Scientist: The target is a Tyr recombinase domain-containing protein: MNAILTVTEFDRIRRNLEQVSDTWADLWTLLSLTRLRVTQLLRCRYQDINEGIISLPGHGGVNEQQLTLSYTALAIISHRRKRHPFDIFLFQSHSRRVSPPQGPVTLIAFNTALKRASRGATHKTVSSRSALWVTTVTRRATG

The starting design is a 76-residue minibinder: EEEFSEEDIRDAIFLASFFASILKKIDGSDNYEFSIEYNKKDKELEVTVSNSKSTYRFRLASDGKGSEESAEEFLN

Predicted structure:
């Protein structure tokens, strides 16, 4: 069961991930900003982004779609591009265990890092889907 | 008379937190703070990231203009 995270809890997890790798912190943040599934985001390439719009291939009977990236999402992506000018994927692996050209970082590695990062940051159960449920309000109106 | 959404506020906080992390790596300071204020005149969220030495400001418009350019200039 995935709880709703406050922004404070979300940011604590981001900071814990950052101590392991900027890639994990950025992935966590972009999941919230884009609302994409982690597997969609892992497949994203820099060539798929044009003028702040990312093109996503069709999947499971859903046609190709486009998503406008927020300025925060673009800032993160631009910073990653400058640091990794030859990467193909937004979240490309730089593991020495894999022969170039590397694919994206793996879902398993991210989930492992996320589980560890959530300890001490929140008592709530956290998964990659928890990035969809972040609130700036400590009290929510119920309708 | 449109108010900024919860999503816009969240995104501004994420931007501030991201920039604070970058600035920490550059100068080693852990003490960056941030604030978010609504600018009625320009209908923008103004994000401030600061410590005792430095202050950085970014503007986030609801239509997205201008803020993208400012963020890229900061990171370049």
């Amino acid at each position: 069961m995935n709880a709703i995270l406050t922004v404070t809890e979300f940011d604590r997890i981001r900071r814990n991930l950052e101590q392991v790798s900027d890639t994990w912190a950025d992935l966590w943040t972009l999941l919230s900003l884009t609302r994409l599934r982690v597997t969609q985001l892992l497949r994203c390439r820099y060539q798929d982004i044009n003028e702040g719009i990312i093109s996503l291939p069709g999947h499971g009977g859903v046609n190709e779609q486009q998503l406008t990236l927020s300025y925060t999402a673009l800032a993160i992506i631009s910073h990653r591009r400058k640091r990794h000018p030859f990467d193909i994927f937004l979240f490309q692996s730089h593991s020495r265990r894999v022969s170039p050209p590397q694919g994206p970082v793996t879902l398993i590695a991210f989930n492992t890092a996320l589980k560890r990062a959530s300890r001490g940051a929140t008592h709530k159960t956290v998964s990659s889907r928890s990035a969809l449920w972040v609130t700036t309000v400590t009290r929510r109106a119920t309708g | 008379e449109e108010e900024f959404s919860e999503e816009d506020i969240r995104d501004a906080i994420f931007l501030a937190s991201f920039f604070a992390s970058i600035l920490k790596k550059i100068d080693g300071s852990d003490n960056y703070e941030f604030s978010i204020e609504y600018n009625k005149k320009d209908k923008e969220l103004e994000v401030t990231v600061s410590n005792s030495k430095s202050t950085y400001r970014f503007r986030l418009a609801s239509d997205g203009k201008g803020s993208e350019e400012s963020a890229e200039e900061f990171l370049n």

How does it sit?

Colleague: Every structure and binding outcome here is predicted by computation, not measured. The binder lays its first helix across a mostly helical surface. In the middle, binder Phe14 rests against target Phe10, Thr29, Ser32 and Leu33. Toward the ends, binder Glu7 forms a salt bridge with target Arg35, and binder Lys25 pairs with target Glu18 and Asp22. From a strand, binder Leu60 meets target Tyr71.

Scientist: Call the best binder so far the parent sequence. Its Ile9 touches target Thr136, its Arg10 hydrogen-bonds to target Ser32's backbone, and its Phe18 meets target Ile76 and His79. Does p.Ile9Leu + p.Arg10Asp + p.Phe18Leu hold the target more firmly?

Colleague: No, far less firmly in the prediction. No reliable placement emerges, so contacts cannot show which substitution is responsible.

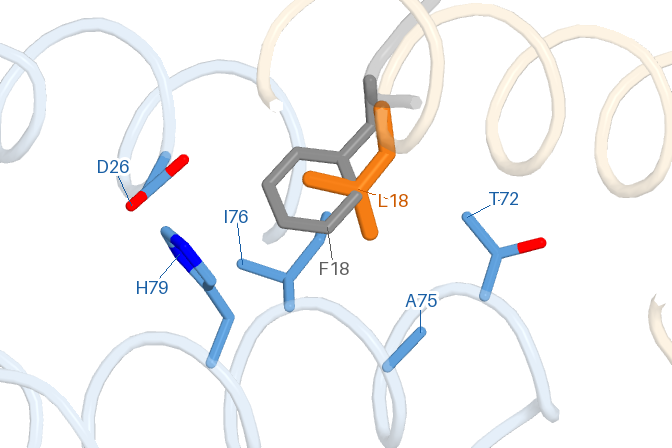
Binder p.Phe18Leu overlaid on the parent's pose near target Ile76 and His79, with the old side chain gray, the new orange and target residues blue. Dashes in these pictures mark polar contacts in a single prediction; the text follows the consensus of the predictions, so the two can differ.

Scientist: Binder Ser17 hydrogen-bonds to target Asp11 and Arg14. Changing it alongside its helix neighbor, does p.Ser17Phe + p.Phe18His improve or spoil binding?

Colleague: It greatly improves predicted binding and becomes the parent sequence. Binder Phe17 lies against target Asp11, while binder His18 keeps the contacts with target Ile76 and His79. Phenylalanine may bury more surface, and histidine may suit a partly polar site, but their contributions cannot be separated.

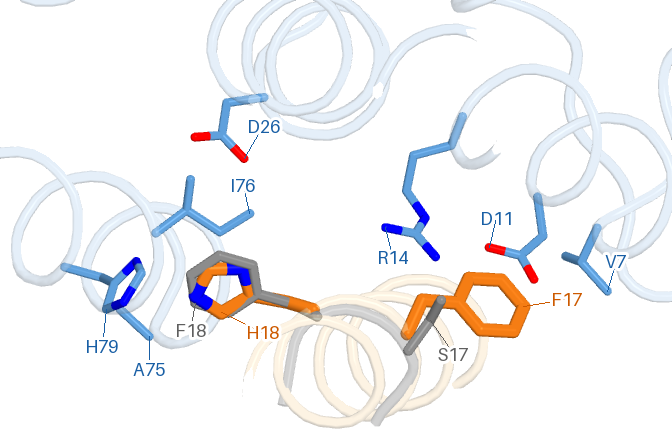
Binder p.Ser17Phe + p.Phe18His with target Asp11, Arg14, Ile76 and His79.

Scientist: Binder Phe14 covers the patch around target Leu33, binder Phe17 meets target Asp11, and binder Phe58, on a strand, touches target Tyr71. After p.Phe14Met + p.Phe17Gln + p.Phe58Tyr, does binding go down?

Colleague: Yes, predicted binding falls steeply, and the binder's position becomes uncertain. Removing two rings from the helix may cost too much packing.

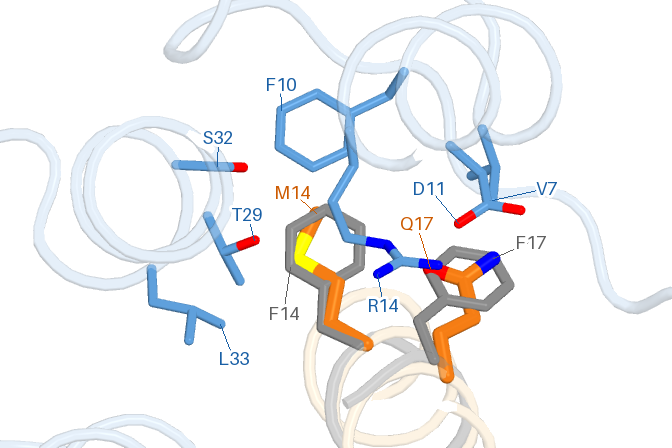
Binder p.Phe14Met + p.Phe17Gln with target Phe10, Asp11, Arg14 and Leu33.

Scientist: On the binder's strands, Glu33 has no lasting target contact and Ser67 grazes target Tyr71. Does p.Glu33Lys + p.Ser67Glu make a better binder?

Colleague: No, a much worse one, as modelled. Neither position changes its contacts. Binder Asp11 gains a hydrogen bond to target Thr72, while binder Glu6 loses those to target Thr135 and Thr136. How the substitutions cause this is unclear.

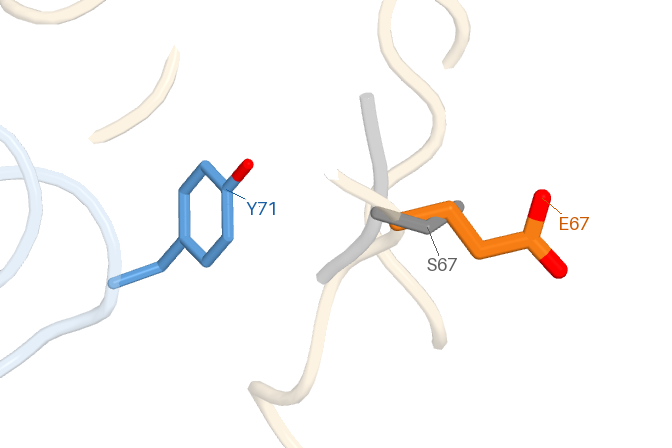
Binder p.Ser67Glu beside target Tyr71.

Scientist: Binder Asp11 contacts target Leu33 and Thr72, binder Lys25 pairs with target Glu18 and Asp22, and binder Leu60 meets target Tyr71. Does p.Asp11Ala + p.Lys25Phe + p.Leu60Met enhance binding?

Colleague: No, it sharply reduces predicted binding, leaving no dependable arrangement. Removing the lysine's salt bridges is one plausible cost.

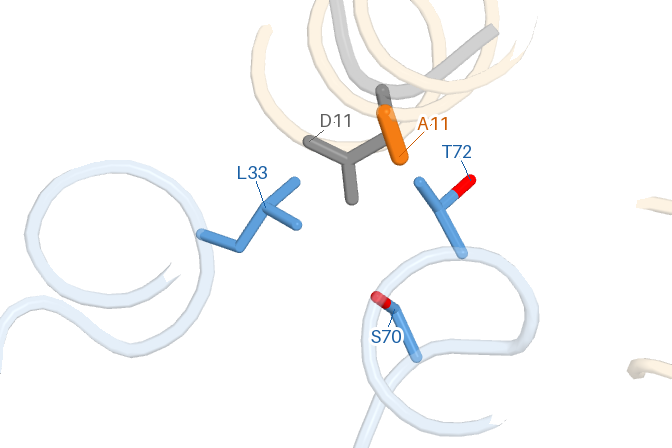
Binder p.Asp11Ala with target Leu33, Ser70 and Thr72.

Scientist: Binder Arg10 sits near the similarly charged target Arg35, while binder Lys24 and Lys65 lack regular partners. Does p.Arg10Leu + p.Lys24Arg + p.Lys65Ser give a firmer hold?

Colleague: Yes, the computed hold is firmer, and this becomes the parent sequence. Binder Leu10 rests on target Val134, binder Arg24 approaches target Arg14 and Arg15, and binder Ser65 brushes target Tyr71. Hydrogen bonds appear between binder Asp11 and target Thr72, and between the backbones of binder Gly64 and target Tyr71. Trading repulsion for nonpolar contact at binder position 10 may help, though it isn't isolated.

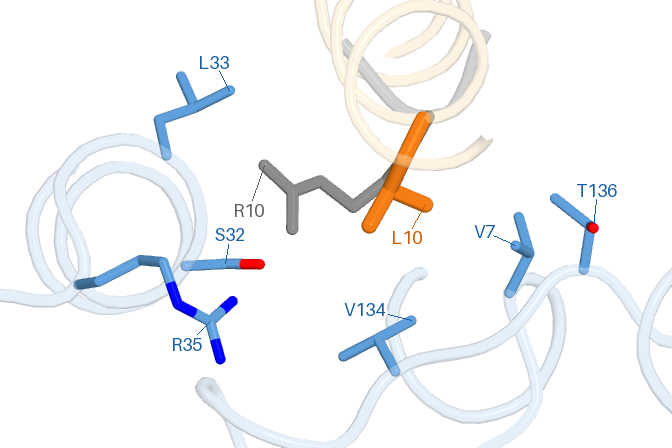
Binder p.Arg10Leu with target Arg35, Val134 and Thr136.

Scientist: Binder Leu10 now touches target Val134, and binder Leu15 lies against target Tyr71 and Thr72. Does p.Leu10Pro + p.Leu15Val tend to improve or spoil binding?

Colleague: It is predicted to spoil it badly, with no clear docking. Proline lacks the backbone hydrogen a helix needs, and valine favors helices less than leucine does, so the helix itself may suffer.

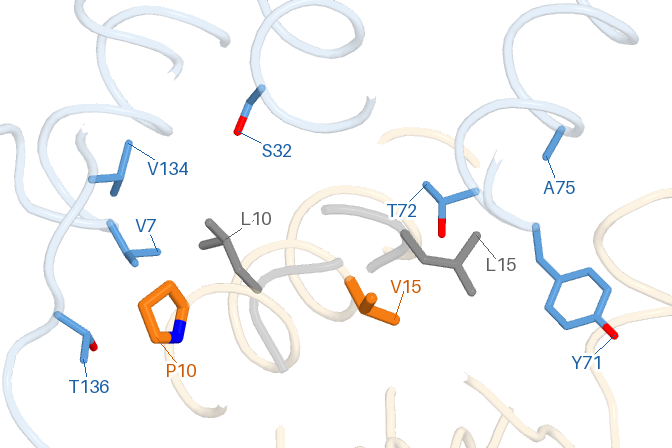
Binder p.Leu10Pro + p.Leu15Val with target Tyr71, Thr72 and Val134.

Scientist: Binder Phe14 contacts target Phe10, Thr29, Ser32 and Leu33. The binder's strand residue Lys43 and loop residue Ser62 make no persistent contact. Does binding drop after p.Phe14Leu + p.Lys43Val + p.Ser62Pro?

Colleague: No, predicted binding rises, making this the parent sequence. Binder Leu14 keeps those partners except target Ser32. Binder Phe17 gains contact with target Arg14, and binder His18 loses target His79. A smaller hydrophobic residue may seat the helix better, or proline may stiffen the loop.

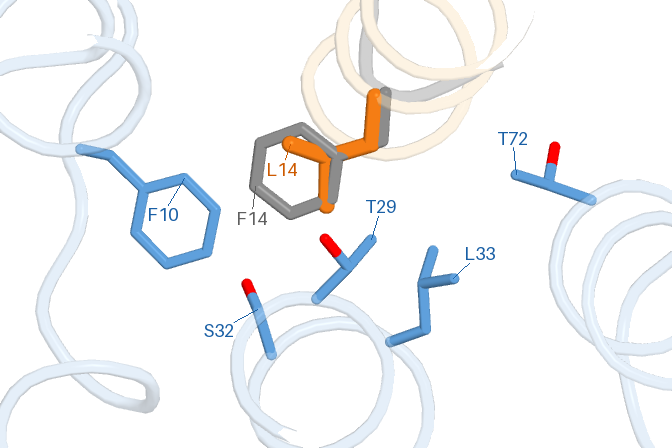
Binder p.Phe14Leu with target Phe10, Thr29, Ser32 and Leu33.

Scientist: Binder Asp8, on the helix, has no consistent partner, and binder Ser67 skims target Tyr71. Is p.Asp8Val + p.Ser67Glu a better binder?

Colleague: No, it is predicted to be worse. Neither residue gains contacts, and binder Phe17 loses target Arg14. Valine's weak helix preference might contribute.

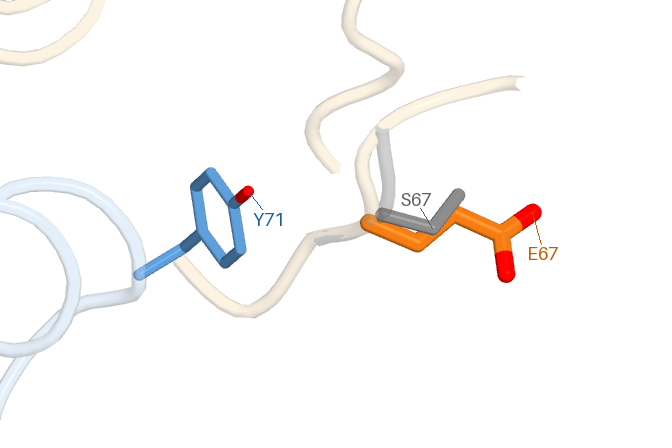
Binder p.Ser67Glu near target Tyr71.

Scientist: Binder His18 touches target Ile76, binder Ser21 hydrogen-bonds to target Arg14 and Glu18, and binder Gly66 grazes target Tyr71. Does p.His18Leu + p.Ser21Val + p.Gly66Ile enhance binding?

Colleague: No, modelled binding is greatly reduced, without a trustworthy placement. Valine cannot make serine's side-chain hydrogen bonds, and isoleucine may crowd the glycine's place on the strand.

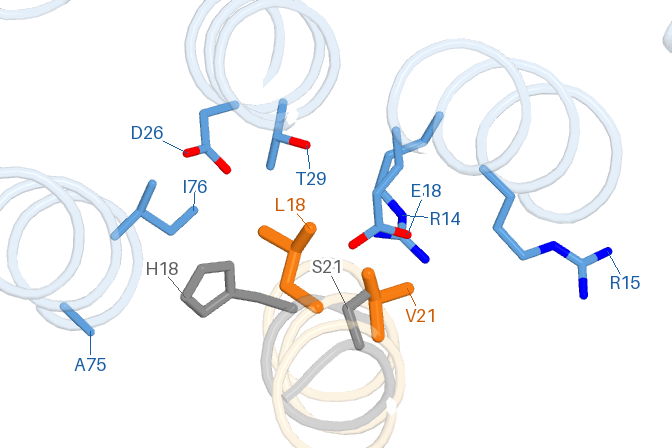
Binder p.His18Leu + p.Ser21Val overlaid on the parent's pose near target Arg14, Glu18 and Ile76.

Scientist: Binder Leu10 lies against target Val134 and Thr136, and binder Leu15 against target Tyr71 and Thr72. Is the target held more firmly with p.Leu10Met + p.Leu15Arg?

Colleague: No, much less firmly by prediction, and the complex is poorly defined. Methionine remains nonpolar, so burying arginine's charge seems the likelier problem.

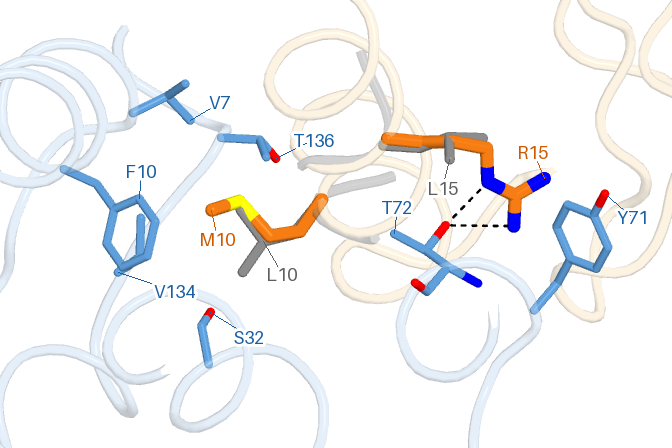
Binder p.Leu10Met + p.Leu15Arg with target Tyr71, Thr72, Val134 and Thr136.

Scientist: Binder Asp11 touches target Leu33 and hydrogen-bonds to target Ser70 and Thr72, while binder Ile22 leans on target His79. Does p.Asp11Ser + p.Ile22Val improve or spoil binding?

Colleague: It spoils predicted binding. Binder Ser11 bonds only to target Thr72, and binder Val22 hardly reaches target His79, although binder Phe17's backbone gains a bond to target Arg14. Serine probably cannot bridge two hydroxyl-bearing residues as aspartate does.

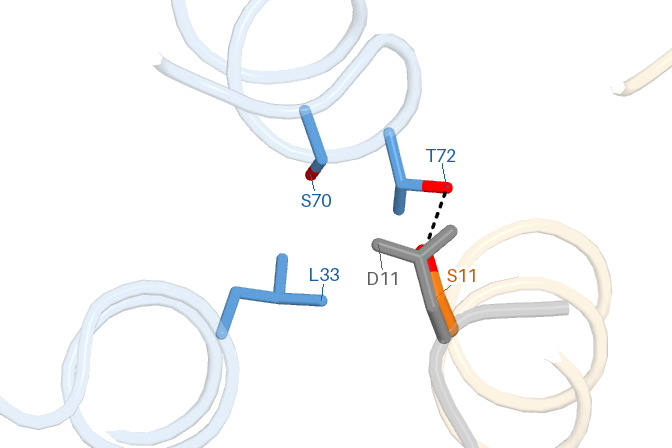
Binder p.Asp11Ser with target Leu33, Ser70 and Thr72.

Scientist: Binder Glu6 hydrogen-bonds to target Thr135 and Thr136, and binder Ser67 brushes target Tyr71. Does binding fall with p.Glu6Asp + p.Ser67Glu?

Colleague: No, it stays about level in the prediction, and the parent sequence stands. The shorter binder Asp6 only grazes target Thr136, suggesting those bonds are dispensable. Binder Glu67 still skims target Tyr71.

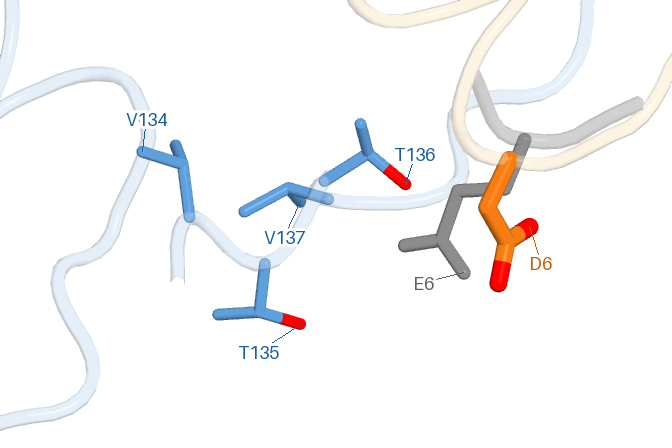
Binder p.Glu6Asp with target Thr135 and Thr136.

Scientist: Binder Ile22 meets target His79. On the binder's strands, Tyr56 has no stable target contact and Ser67 just reaches target Tyr71. Does p.Ile22Val + p.Tyr56Arg + p.Ser67Glu make a better binder?

Colleague: No, it is computed to be about the same and isn't kept. Binder Val22 nearly loses target His79, while binder Phe19 gains target Ala75, perhaps compensating. With p.Ser67Glu tolerated again, its earlier companions, p.Glu33Lys and p.Asp8Val, look more suspect.

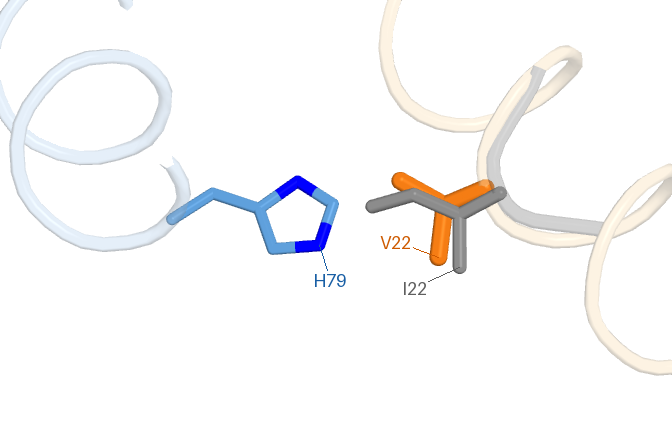
Binder p.Ile22Val beside target His79.

Scientist: Binder Ala20 has no regular partner, unlike binder Ile22 against target His79. Does p.Ala20Ser + p.Ile22Val enhance binding?

Colleague: No, expected binding is essentially unaltered, so the parent sequence stays. Binder Ser20 and Val22 lightly touch target Arg14 and His79 respectively, and binder Phe17's backbone bonds to target Arg14. Tolerance of valine here points toward p.Asp11Ser as the earlier liability.

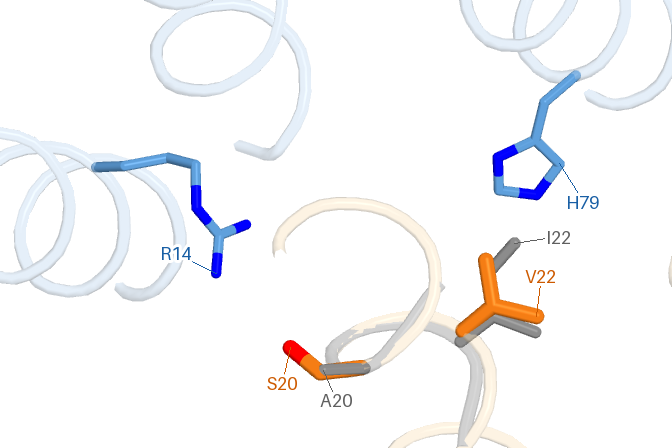
Binder p.Ala20Ser + p.Ile22Val with target Arg14 and His79.

Scientist: Binder Leu10 covers target Val134 and Thr136, binder Ile13 meets target Val7, and binder Phe17 lies over target Asp11 and Arg14. Does p.Leu10Lys + p.Ile13Ala + p.Phe17Gln bind more firmly?

Colleague: No, far less firmly, as modelled, with no convincing placement. This probably strips too much hydrophobic surface from the helix while returning positive charge near target Arg35.

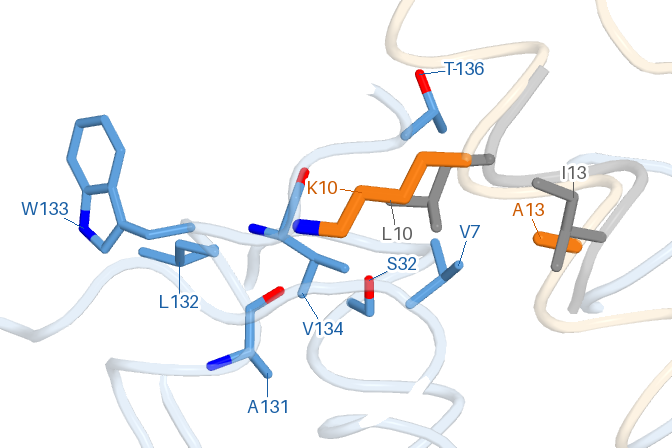
Binder p.Leu10Lys + p.Ile13Ala overlaid on the parent's pose near target Val7, Val134 and Thr136.

Scientist: Binder Ser21 bonds to target Arg14 and Glu18, while binder Ile22 and Phe58 touch target His79 and Tyr71 respectively. Does p.Ser21Ala + p.Ile22Arg + p.Phe58Glu help or spoil binding?

Colleague: It severely spoils predicted binding. Binder Arg22 and Glu58 keep those contacts and add hydrogen bonds, to target Ala75's backbone and target Tyr71 respectively, but binder Ala21 loses serine's bonds. That loss, or the cost of burying new charges, may outweigh the gains.

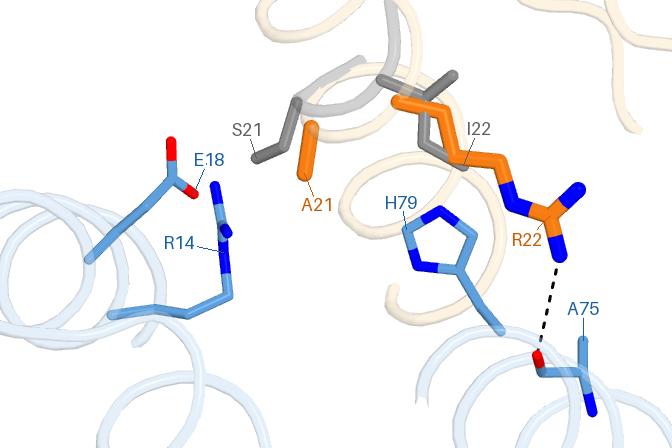
Binder p.Ser21Ala + p.Ile22Arg with target Arg14, Glu18, Ala75 and His79.

Scientist: Binder Glu7 pairs with target Arg35, binder His18 touches target Ile76, and binder Arg24 forms a salt bridge with target Glu18. Does binding decline after p.Glu7Asp + p.His18Phe + p.Arg24Lys?

Colleague: Yes, the predicted decline is large. Binder Asp7 keeps its bridge, and binder Phe18 touches target Ala75, Ile76 and His79. However, binder Lys24 disengages and binder Ser21 loses its bond to target Arg14. Those polar contacts may matter more than the extra packing.

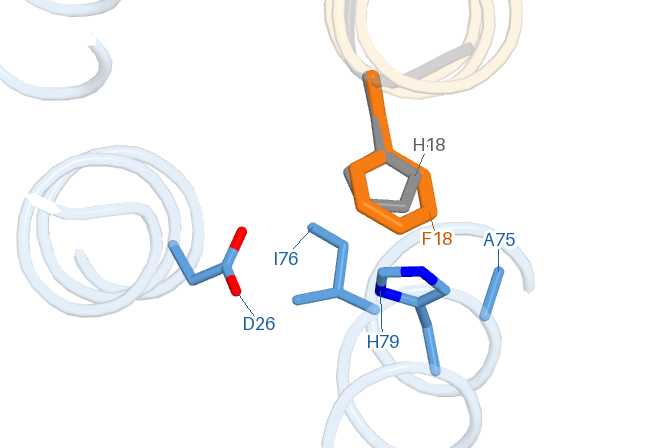
Binder p.His18Phe with target Asp26, Ala75, Ile76 and His79.

Scientist: Binder Asp11 bonds to target Ser70 and Thr72, binder Phe17 covers target Asp11 and Arg14, and binder Glu68 skims target Tyr71. Does p.Asp11Phe + p.Phe17His + p.Glu68Arg make a better binder?

Colleague: No, a far worse one by prediction, with its position unresolved. A bulky ring probably fits poorly where aspartate makes hydrogen bonds, though the other substitutions may contribute.

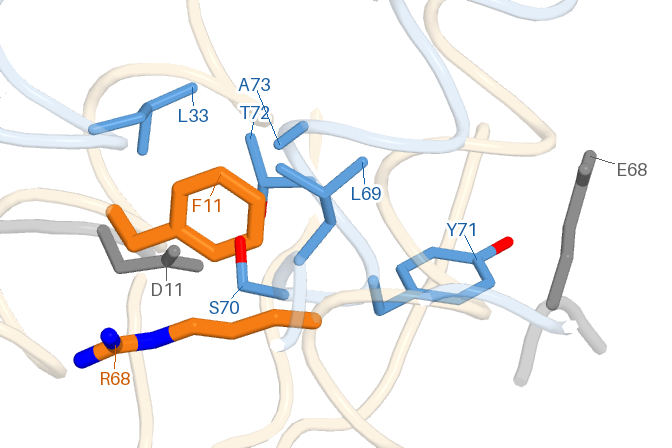
Binder p.Asp11Phe + p.Glu68Arg overlaid on the parent's pose near target Ser70, Tyr71 and Thr72.

Scientist: Which design is best overall?

Colleague: The one carrying p.Arg10Leu + p.Phe14Leu + p.Ser17Phe + p.Phe18His + p.Lys24Arg + p.Lys43Val + p.Ser62Pro + p.Lys65Ser. Its interface is confidently modelled, and its predicted binding is far better than the starting design's. Its sequence is: EEEFSEEDILDAILLAFHFASILRKIDGSDNYEFSIEYNKKDVELEVTVSNSKSTYRFRLAPDGSGSEESAEEFLN

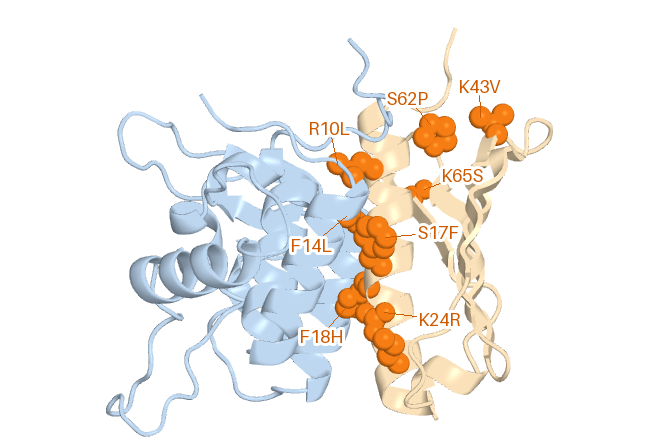
The whole final complex, with the target pale blue, the binder pale orange and side chains that differ from the start as orange spheres.

Scientist: What does this target want from a binder?

Colleague: The predictions favor an intact helix with a hydrophobic face: binder Leu10 against target Val134, binder Ile13 against target Val7, binder Leu14 by target Phe10 and Leu33, and binder Phe17 over target Asp11 and Arg14. Binder Leu15, Phe58 and Leu60 gather around target Tyr71.

They also favor polar residues alongside that face: binder Asp11 for target Ser70 and Thr72, binder His18 by target Ile76, and a small hydrogen-bonding binder Ser21 for target Arg14 and Glu18. Binder Glu7, Arg24 and Lys25 complement the charges of target Arg35, Glu18 and Asp22 respectively. Shorter side chains appear tolerated at binder positions 6 and 22.

Because the substitutions come in groups, individual preferences remain inferences. The predictions argue against proline within the helix, new charges on the hydrophobic contacts, and nonpolar replacements for binder Asp11 or Ser21.